# Binding the strand and loop of a rhamnosidase domain

An aspartate sits in a loop of otherwise uncharged residues, just ahead of a β-strand rich in small side chains. This site belongs to an alpha-L-rhamnosidase C-terminal domain-containing protein from Streptomyces, the target of a 92-residue minibinder.

Target sequence: MNQTAESVGYRQLEIAPAVVGDLSHASGSYRTPQGVVSSAWNKDDRGRLTLKVGVPVGSTALVRVPADPQDHVTAHGSSRPTSEGRTADTANYRVGAGRYTFTVG

Starting binder: NRSSRISLVFLEIEKVDSRTFRIRVIDDDGAERTFEYTASSEDAVVTAMIEALALILRGVSSVREVSFRNASPRIRRRLRRFLRRLFRRRRQ

Computed backbone of the complex, before any changes:
């Protein structure tokens, strides 16, 4: 739910949820002039992560999905997320307005 | 931008039940963010509150008002101690 350093108008957002071991679920929302930005993640008993994000009309978002390099990540939603590569601990996707679901296993 | 320093007008921590808590913040521009968390166990809830606060307050230099809802006096004392230490370091 971070705003990027390059954009202050809330049109280009960064959503980078942190998954900590003492939590099984976290959700957040952030009201912007474009609308509500939201994210929610849940981790099941096997450690599989599901992340859902909502991006308001007029905004795009870079979503940093927590994932190890060998994790399989699926991404789908209102439009096709565009992969922007991986780091050692995230799989990155650019999304437009809409709702999106990412699964990591 | 001032990437390392942010000020909050308001921080509220609410214990919803034995494992669930909410955090609400309002920055000095009036922007409001709300978060809800579920701890992995009842015993982990206070540690999880501290972890969540550390994440939310990354880059925050000051908070004008802190509010606690439905938290025991012991939990409030533990959280106030954490916040005091966090912001004392950032003023040095």

All structures and binding outcomes here are computed, and none has been checked by experiment. At the start, the binder's strand 3 pairs with the target strand around S24 to S29, while its helix 1 lies against target A18, D22 and L23. Every mutation is in the binder, and each mutant is made from and compared with the best design so far.

## Strand 3 and its flanking residues

What happens with R33V and A39N, given that R33 rests against target Y30 and A39 grazes target D22, L23 and S24? The mutant scores far below the starting design. No reliable pose emerges, so new contacts cannot be read. Valine may lack the reach for Y30, or asparagine may crowd the loop.

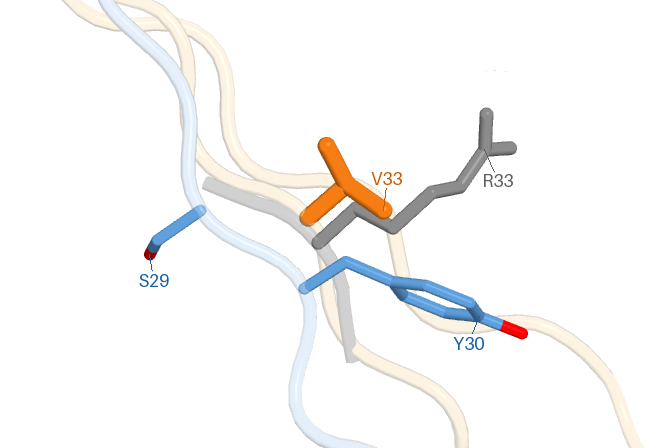
R33V overlaid on the earlier design's pose near target S29 and Y30, with the old side chain gray, the new one orange and target residues blue. Only one of the repeated predictions is pictured each time, with dashes for its possible hydrogen bonds; the text counts only contacts that most of the models share.

How do E32K and R58Y fare, when E32 only brushes target Y30 and R31, and R58 has no stable contact? Predicted binding is about the same, and the starting design stays. Both positions remain peripheral, which probably explains the tolerance, although binder R19 gains a hydrogen bond to target S24.

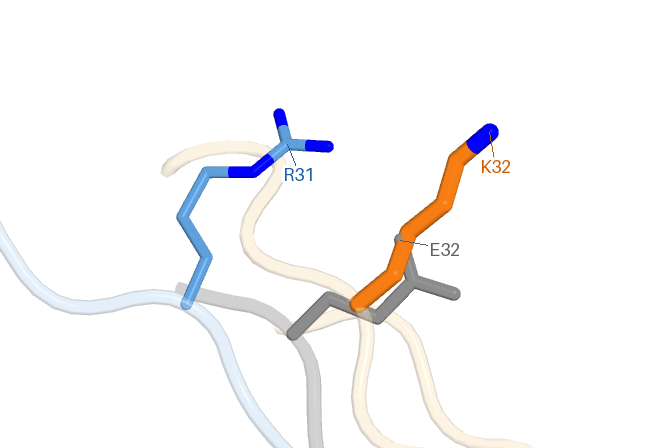
E32K beside target R31.

T38 pairs its backbone with target S24 and H25, while S40 hydrogen-bonds to the backbone of target G21 and D22. What follows from T38I and S40K? Predicted affinity rises, and this becomes the best design so far. I38 keeps the pairing, adds a hydrogen bond to S24 and leans on H25. K40 lies along target G21 to S24, and binder F35 now meets target G28. The larger side chains probably cover more surface, though their separate shares are unknown.

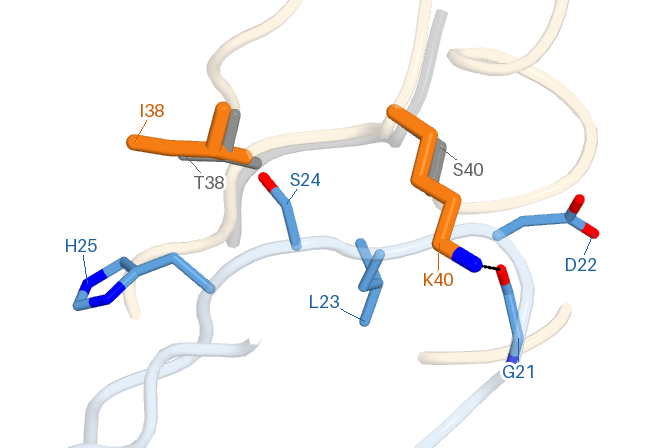
S40K and T38I with target G21 to H25.

T34 bonds to target S29 through both backbone and side chain, and A44 touches target D22. What do T34H and A44N do? The mutant is superior by the score, and both mutations are kept. H34 retains only the backbone bond, while N44 adds a hydrogen bond to D22. An amide suits a carboxylate, so that gain may outweigh the loss at S29.

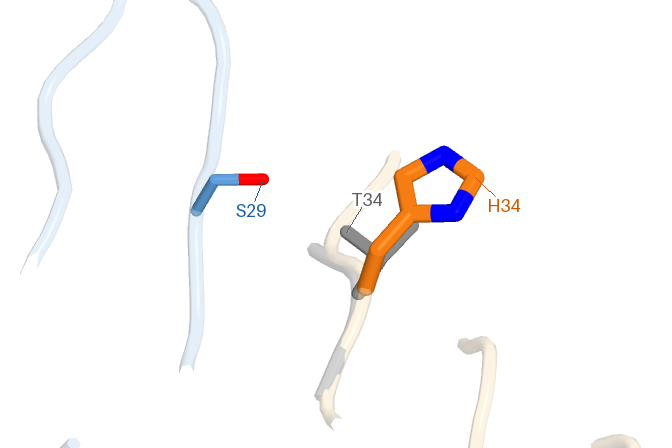
T34H beside target S29.

## Helix 1 and the aspartate loop

What comes of E42P, A48G and G59R, where only A48 has steady contacts, with target D22 and L23? This mutant is expected to be a stronger binder, and all three mutations carry forward. R59 forms a salt bridge with target E6, and binder T47 gains a hydrogen bond to D22. P42 makes no lasting contact and G48 very little. The new polar pairs may explain the gain, perhaps helped by the room glycine leaves.

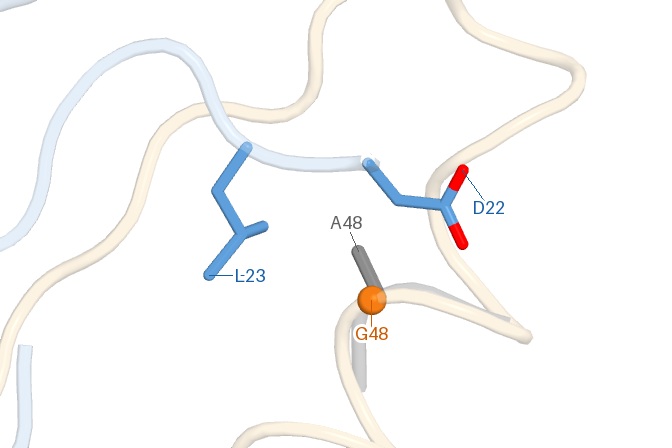
A48G near target D22 and L23.

A39 skims the target loop, N44 hydrogen-bonds to target D22, and I56 grazes target N2. Where do A39N, N44L and I56V lead? Predicted affinity falls sharply. L44 touches D22 but cannot hydrogen-bond through its side chain, N39 stays marginal, and V56 loses N2. Binder F21 leaves target L23 and K40 leaves target G21, suggesting a shifted loop interface that new backbone bonds to D22 do not make up for.

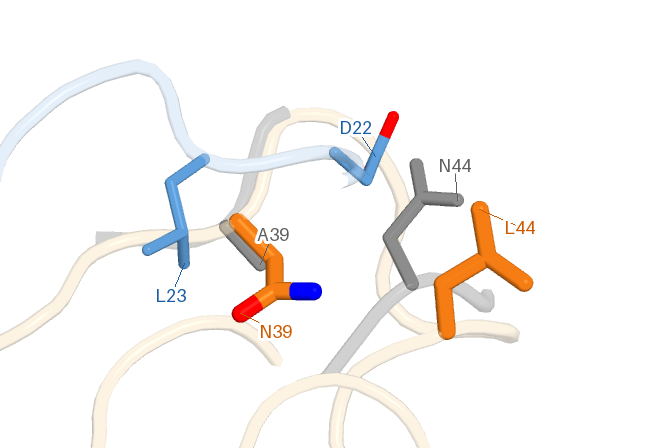
A39N and N44L with target D22 and L23.

K40 lines the target loop, while N44 and T47 hydrogen-bond to target D22. What is the effect of K40N, N44Y and T47N? The mutant scores far below the best design so far. N40 still bonds to the loop backbone but covers less of it. Neither Y44 nor N47 hydrogen-bonds to D22, so the likely cost is an aspartate deprived of well-placed partners.

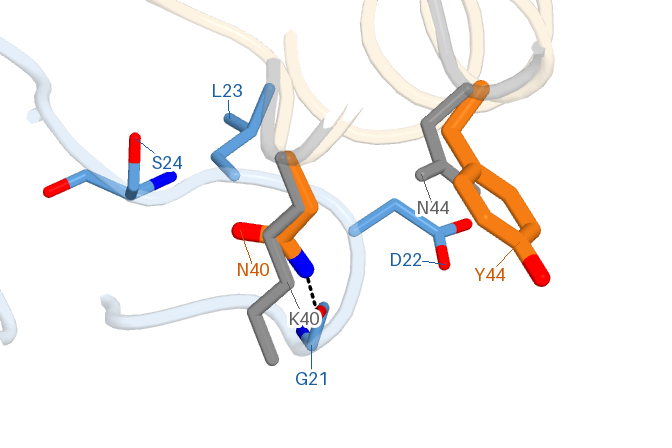
K40N and N44Y with target G21 to S24.

## Along the paired strands

Neither A31 nor V66 has a steady target contact at this stage, so how do A31N and V66L turn out? The mutant scores about level and is not adopted. N31 just reaches target Y10 and L66 stays out of contact, so the interface probably changes little.

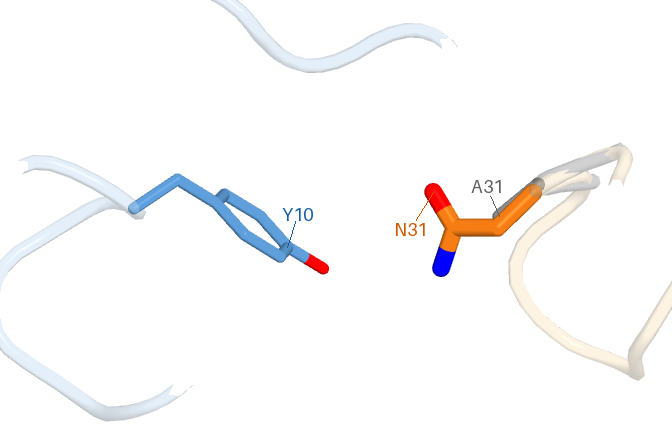
A31N near target Y10.

What about R19H and R33S, where R19 lightly touches target S24 and R33 lies against target Y30? Predicted binding is much weaker. H19 makes no stable contact, and S33 only skims target S29 and Y30. Serine probably cannot replace the long arginine side chain against the ring, though R19H may contribute.

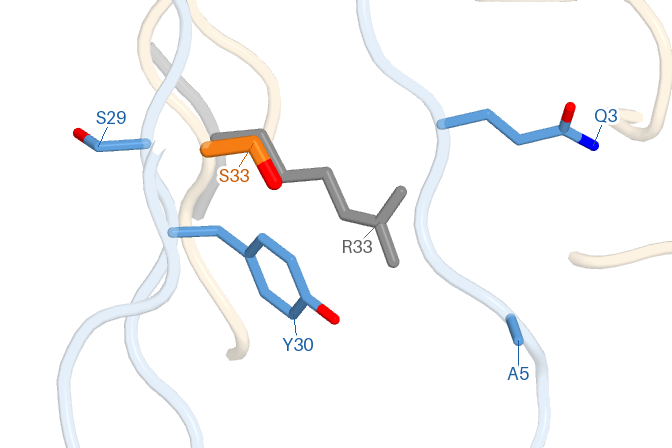
R33S with target Q3, A5, S29 and Y30.

F35 covers target G28, and Y37 sits on target L23 and A26. What results from F35S and Y37S? The mutant is far inferior by the score, and the model cannot place it with confidence. Glycine and alanine leave room for large rings over the target strand, and serines would presumably leave that space empty.

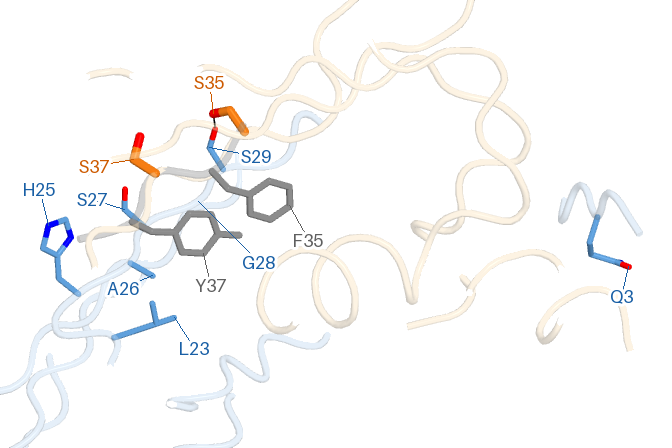
Y37S and F35S with target L23, A26, G28 and their neighbours.

With R33 on target Y30 and F35 on target G28, what do R33D and F35Y bring? Predicted affinity falls. D33 still contacts Y30, but Y35 only brushes target S27 and G28. The added hydroxyl may displace the ring, and aspartate is probably a poorer partner than arginine for an aromatic face.

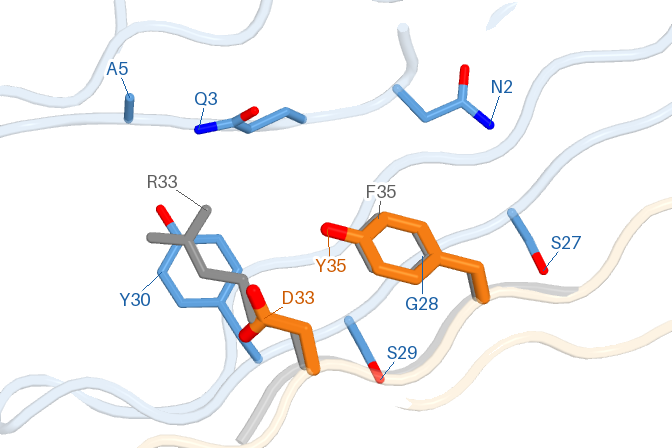
R33D and F35Y near target S27 to Y30.

E36 pairs its backbone with target S27, and I38 pairs with target S24 and H25 while leaning on H25. How does the design respond to E36R and I38M? It is expected to be a weaker binder. The backbone bonds survive, and binder E51 gains one to the backbone of target D22, but M38 loses the side-chain contact with H25. Branched isoleucine may fit there better than flexible methionine.

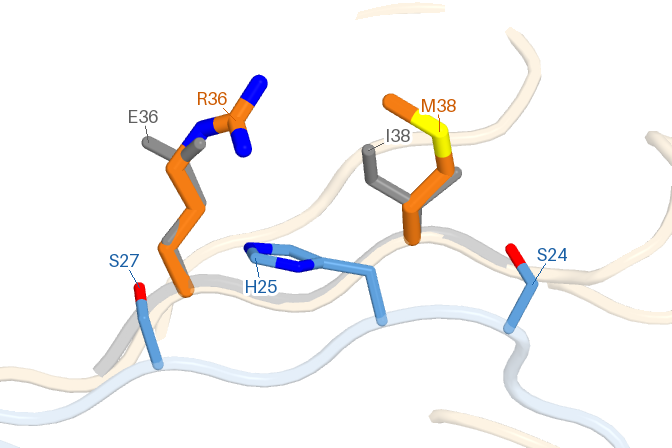
I38M and E36R with target S24, H25 and S27.

What happens under H34L and F35L, given that H34 pairs with target S29 and F35 covers target G28? The mutant scores below the best design so far. Both leucines keep those interactions, so the contacts do not explain the drop. A flat ring may simply suit the glycine surface better.

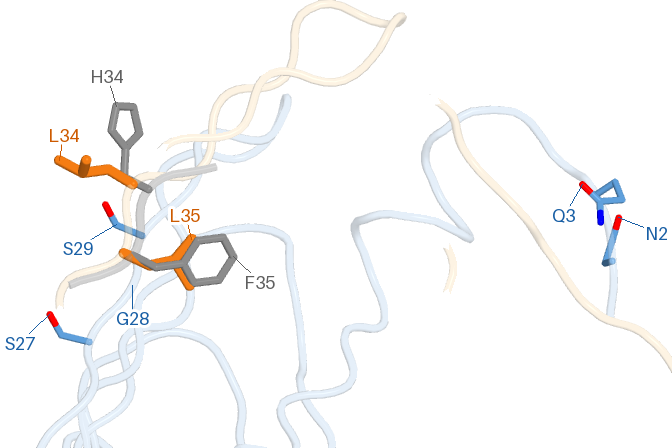
H34L and F35L near target S27, G28 and S29.

E36 pairs with target S27, I38 leans on target H25, and I56 grazes target N2. What do E36V, I38M and I56V yield? Predicted binding is weaker. The strand pairing holds and binder E51 gains a bond to the backbone of target D22, but V56 leaves N2 and M38 again loses its packing on H25. That repetition points toward methionine, although it is never tested alone.

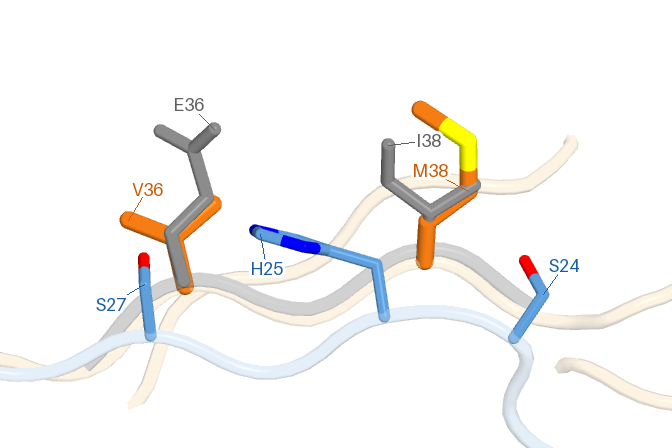
I38M and E36V with target S24, H25 and S27.

## Where helix and strand meet the target

R33 rests on target Y30, and A52 has no stable target contact. How do R33Y and A52Q compare? The mutant is expected to be a much weaker binder. Y33 keeps Y30 and Q52 reaches target L23, but binder N44 and T47 lose their hydrogen bonds to target D22, and binder E51 leaves target V20. The bulkier residue at 52 may push the helix out of position.

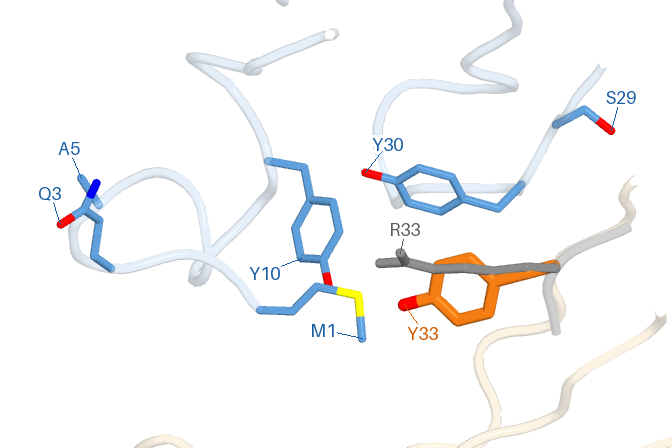
R33Y near target S29 and Y30.

A39 grazes target D22 to S24, while E51 touches target V20 and sits close to the like-charged D22. What is the result of A39L and E51R? Predicted affinity falls steeply. R51 forms a salt bridge with D22, and L39 presses on D22 and L23, yet binder N44 loses D22 and binder F21 loses L23. The larger side chains probably displace existing contacts worth more than the new charge pair.

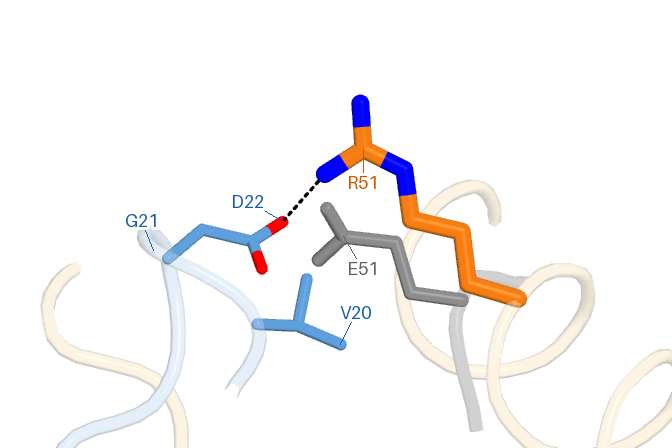
E51R with target V20, G21 and D22.

With E51 against target V20 and D22, and I56 brushing target N2, where do E51D and I56F leave the design? It is far inferior by the score. D51 keeps the unfavorable charge near D22 but loses the packing, F56 finds no stable contact, and binder N44 loses its hydrogen bond to D22. Glutamate's extra length may be what offsets its charge.

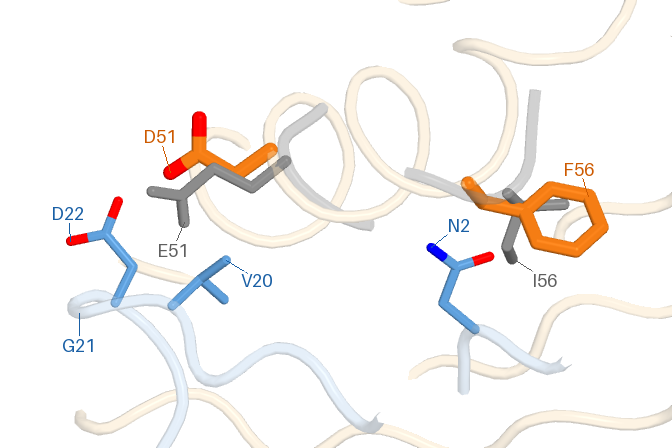
E51D and I56F with target N2, V20, G21 and D22.

T47 hydrogen-bonds to target D22, and A52 makes no lasting contact. What follows from T47N and A52L? The mutant scores far below the best design so far, with no dependable pose. Earlier mutants suggest two possible causes: asparagine at 47 misses D22, and bulk at 52 unseats the helix.

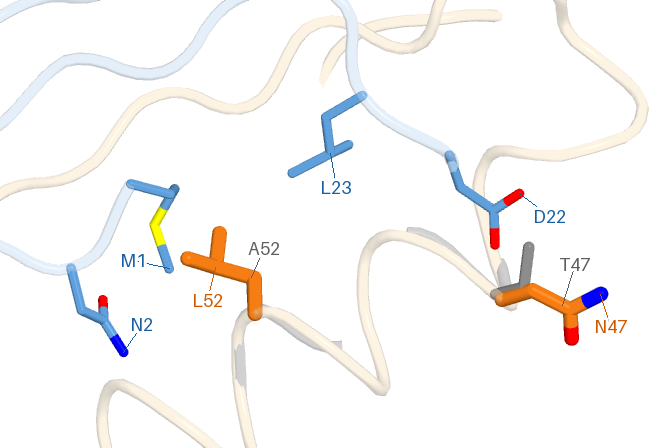
A52L and T47N overlaid on the earlier design's pose near target M1, N2, D22 and L23.

F35 covers target G28, and A39 lightly touches target D22 to S24. What do F35H and A39L do? Predicted binding is far weaker. H35 only skims target M1, S27 and G28. L39 presses on D22 and L23, while binder F21 loses L23 and binder K40 loses target G21. Every mutant that enlarges position 39 fares much worse, which suggests crowding, though each carries other mutations.

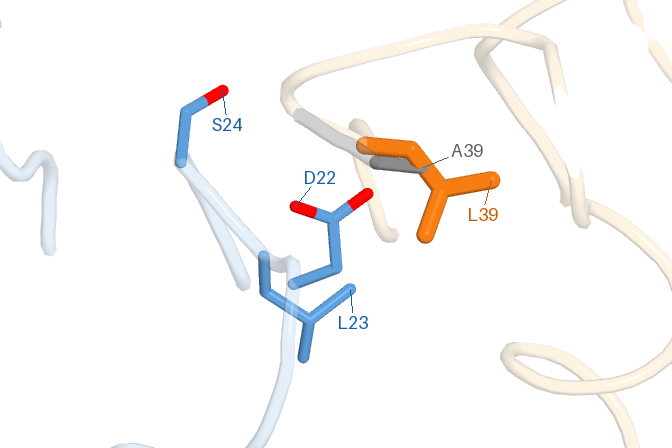
A39L with target D22, L23 and S24.

## The interface as a whole

The best design overall carries T34H, T38I, S40K, E42P, A44N, A48G and G59R. It scores far above the starting design, and its interface is predicted with confidence.

Final binder: NRSSRISLVFLEIEKVDSRTFRIRVIDDDGAERHFEYIAKSPDNVVTGMIEALALILRRVSSVREVSFRNASPRIRRRLRRFLRRLFRRRRQ

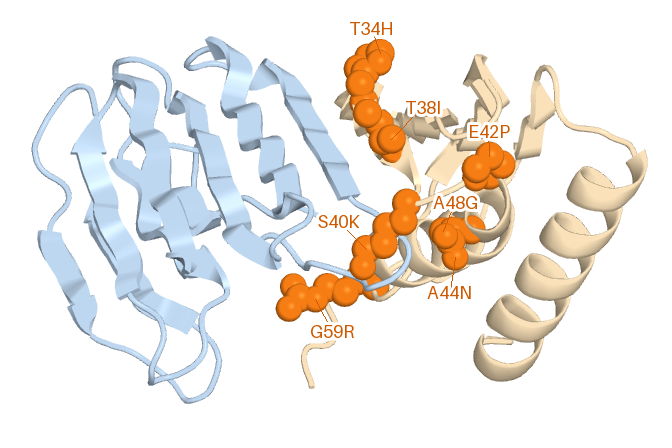
The final complex, with the target pale blue, the binder pale orange and side chains that differ from the start as orange spheres.

The predictions favor a binder strand whose backbone at positions 34, 36 and 38 pairs with target S29, S27, H25 and S24. Along it, they favor a long arginine at 33 against target Y30, phenylalanine at 35 over target G28, tyrosine at 37 on target L23 and A26, and branched isoleucine at 38 on target H25. Binder F21 adds to the cover of L23.

Around target D22, the preferred arrangement has lysine at binder position 40 along the loop and small hydrogen-bond donors, N44 and T47, facing the aspartate. Binder E51 and L55 contact target V20 and A18 respectively, and arginine at 59 pairs with target E6.

Because the mutations came in groups, these single-position preferences are inferences. The predictions argue against shrinking the aromatics at 35 and 37, enlarging the alanines at 39 and 52, and trading the hydrogen bonds to D22 for extra bulk or a new salt bridge.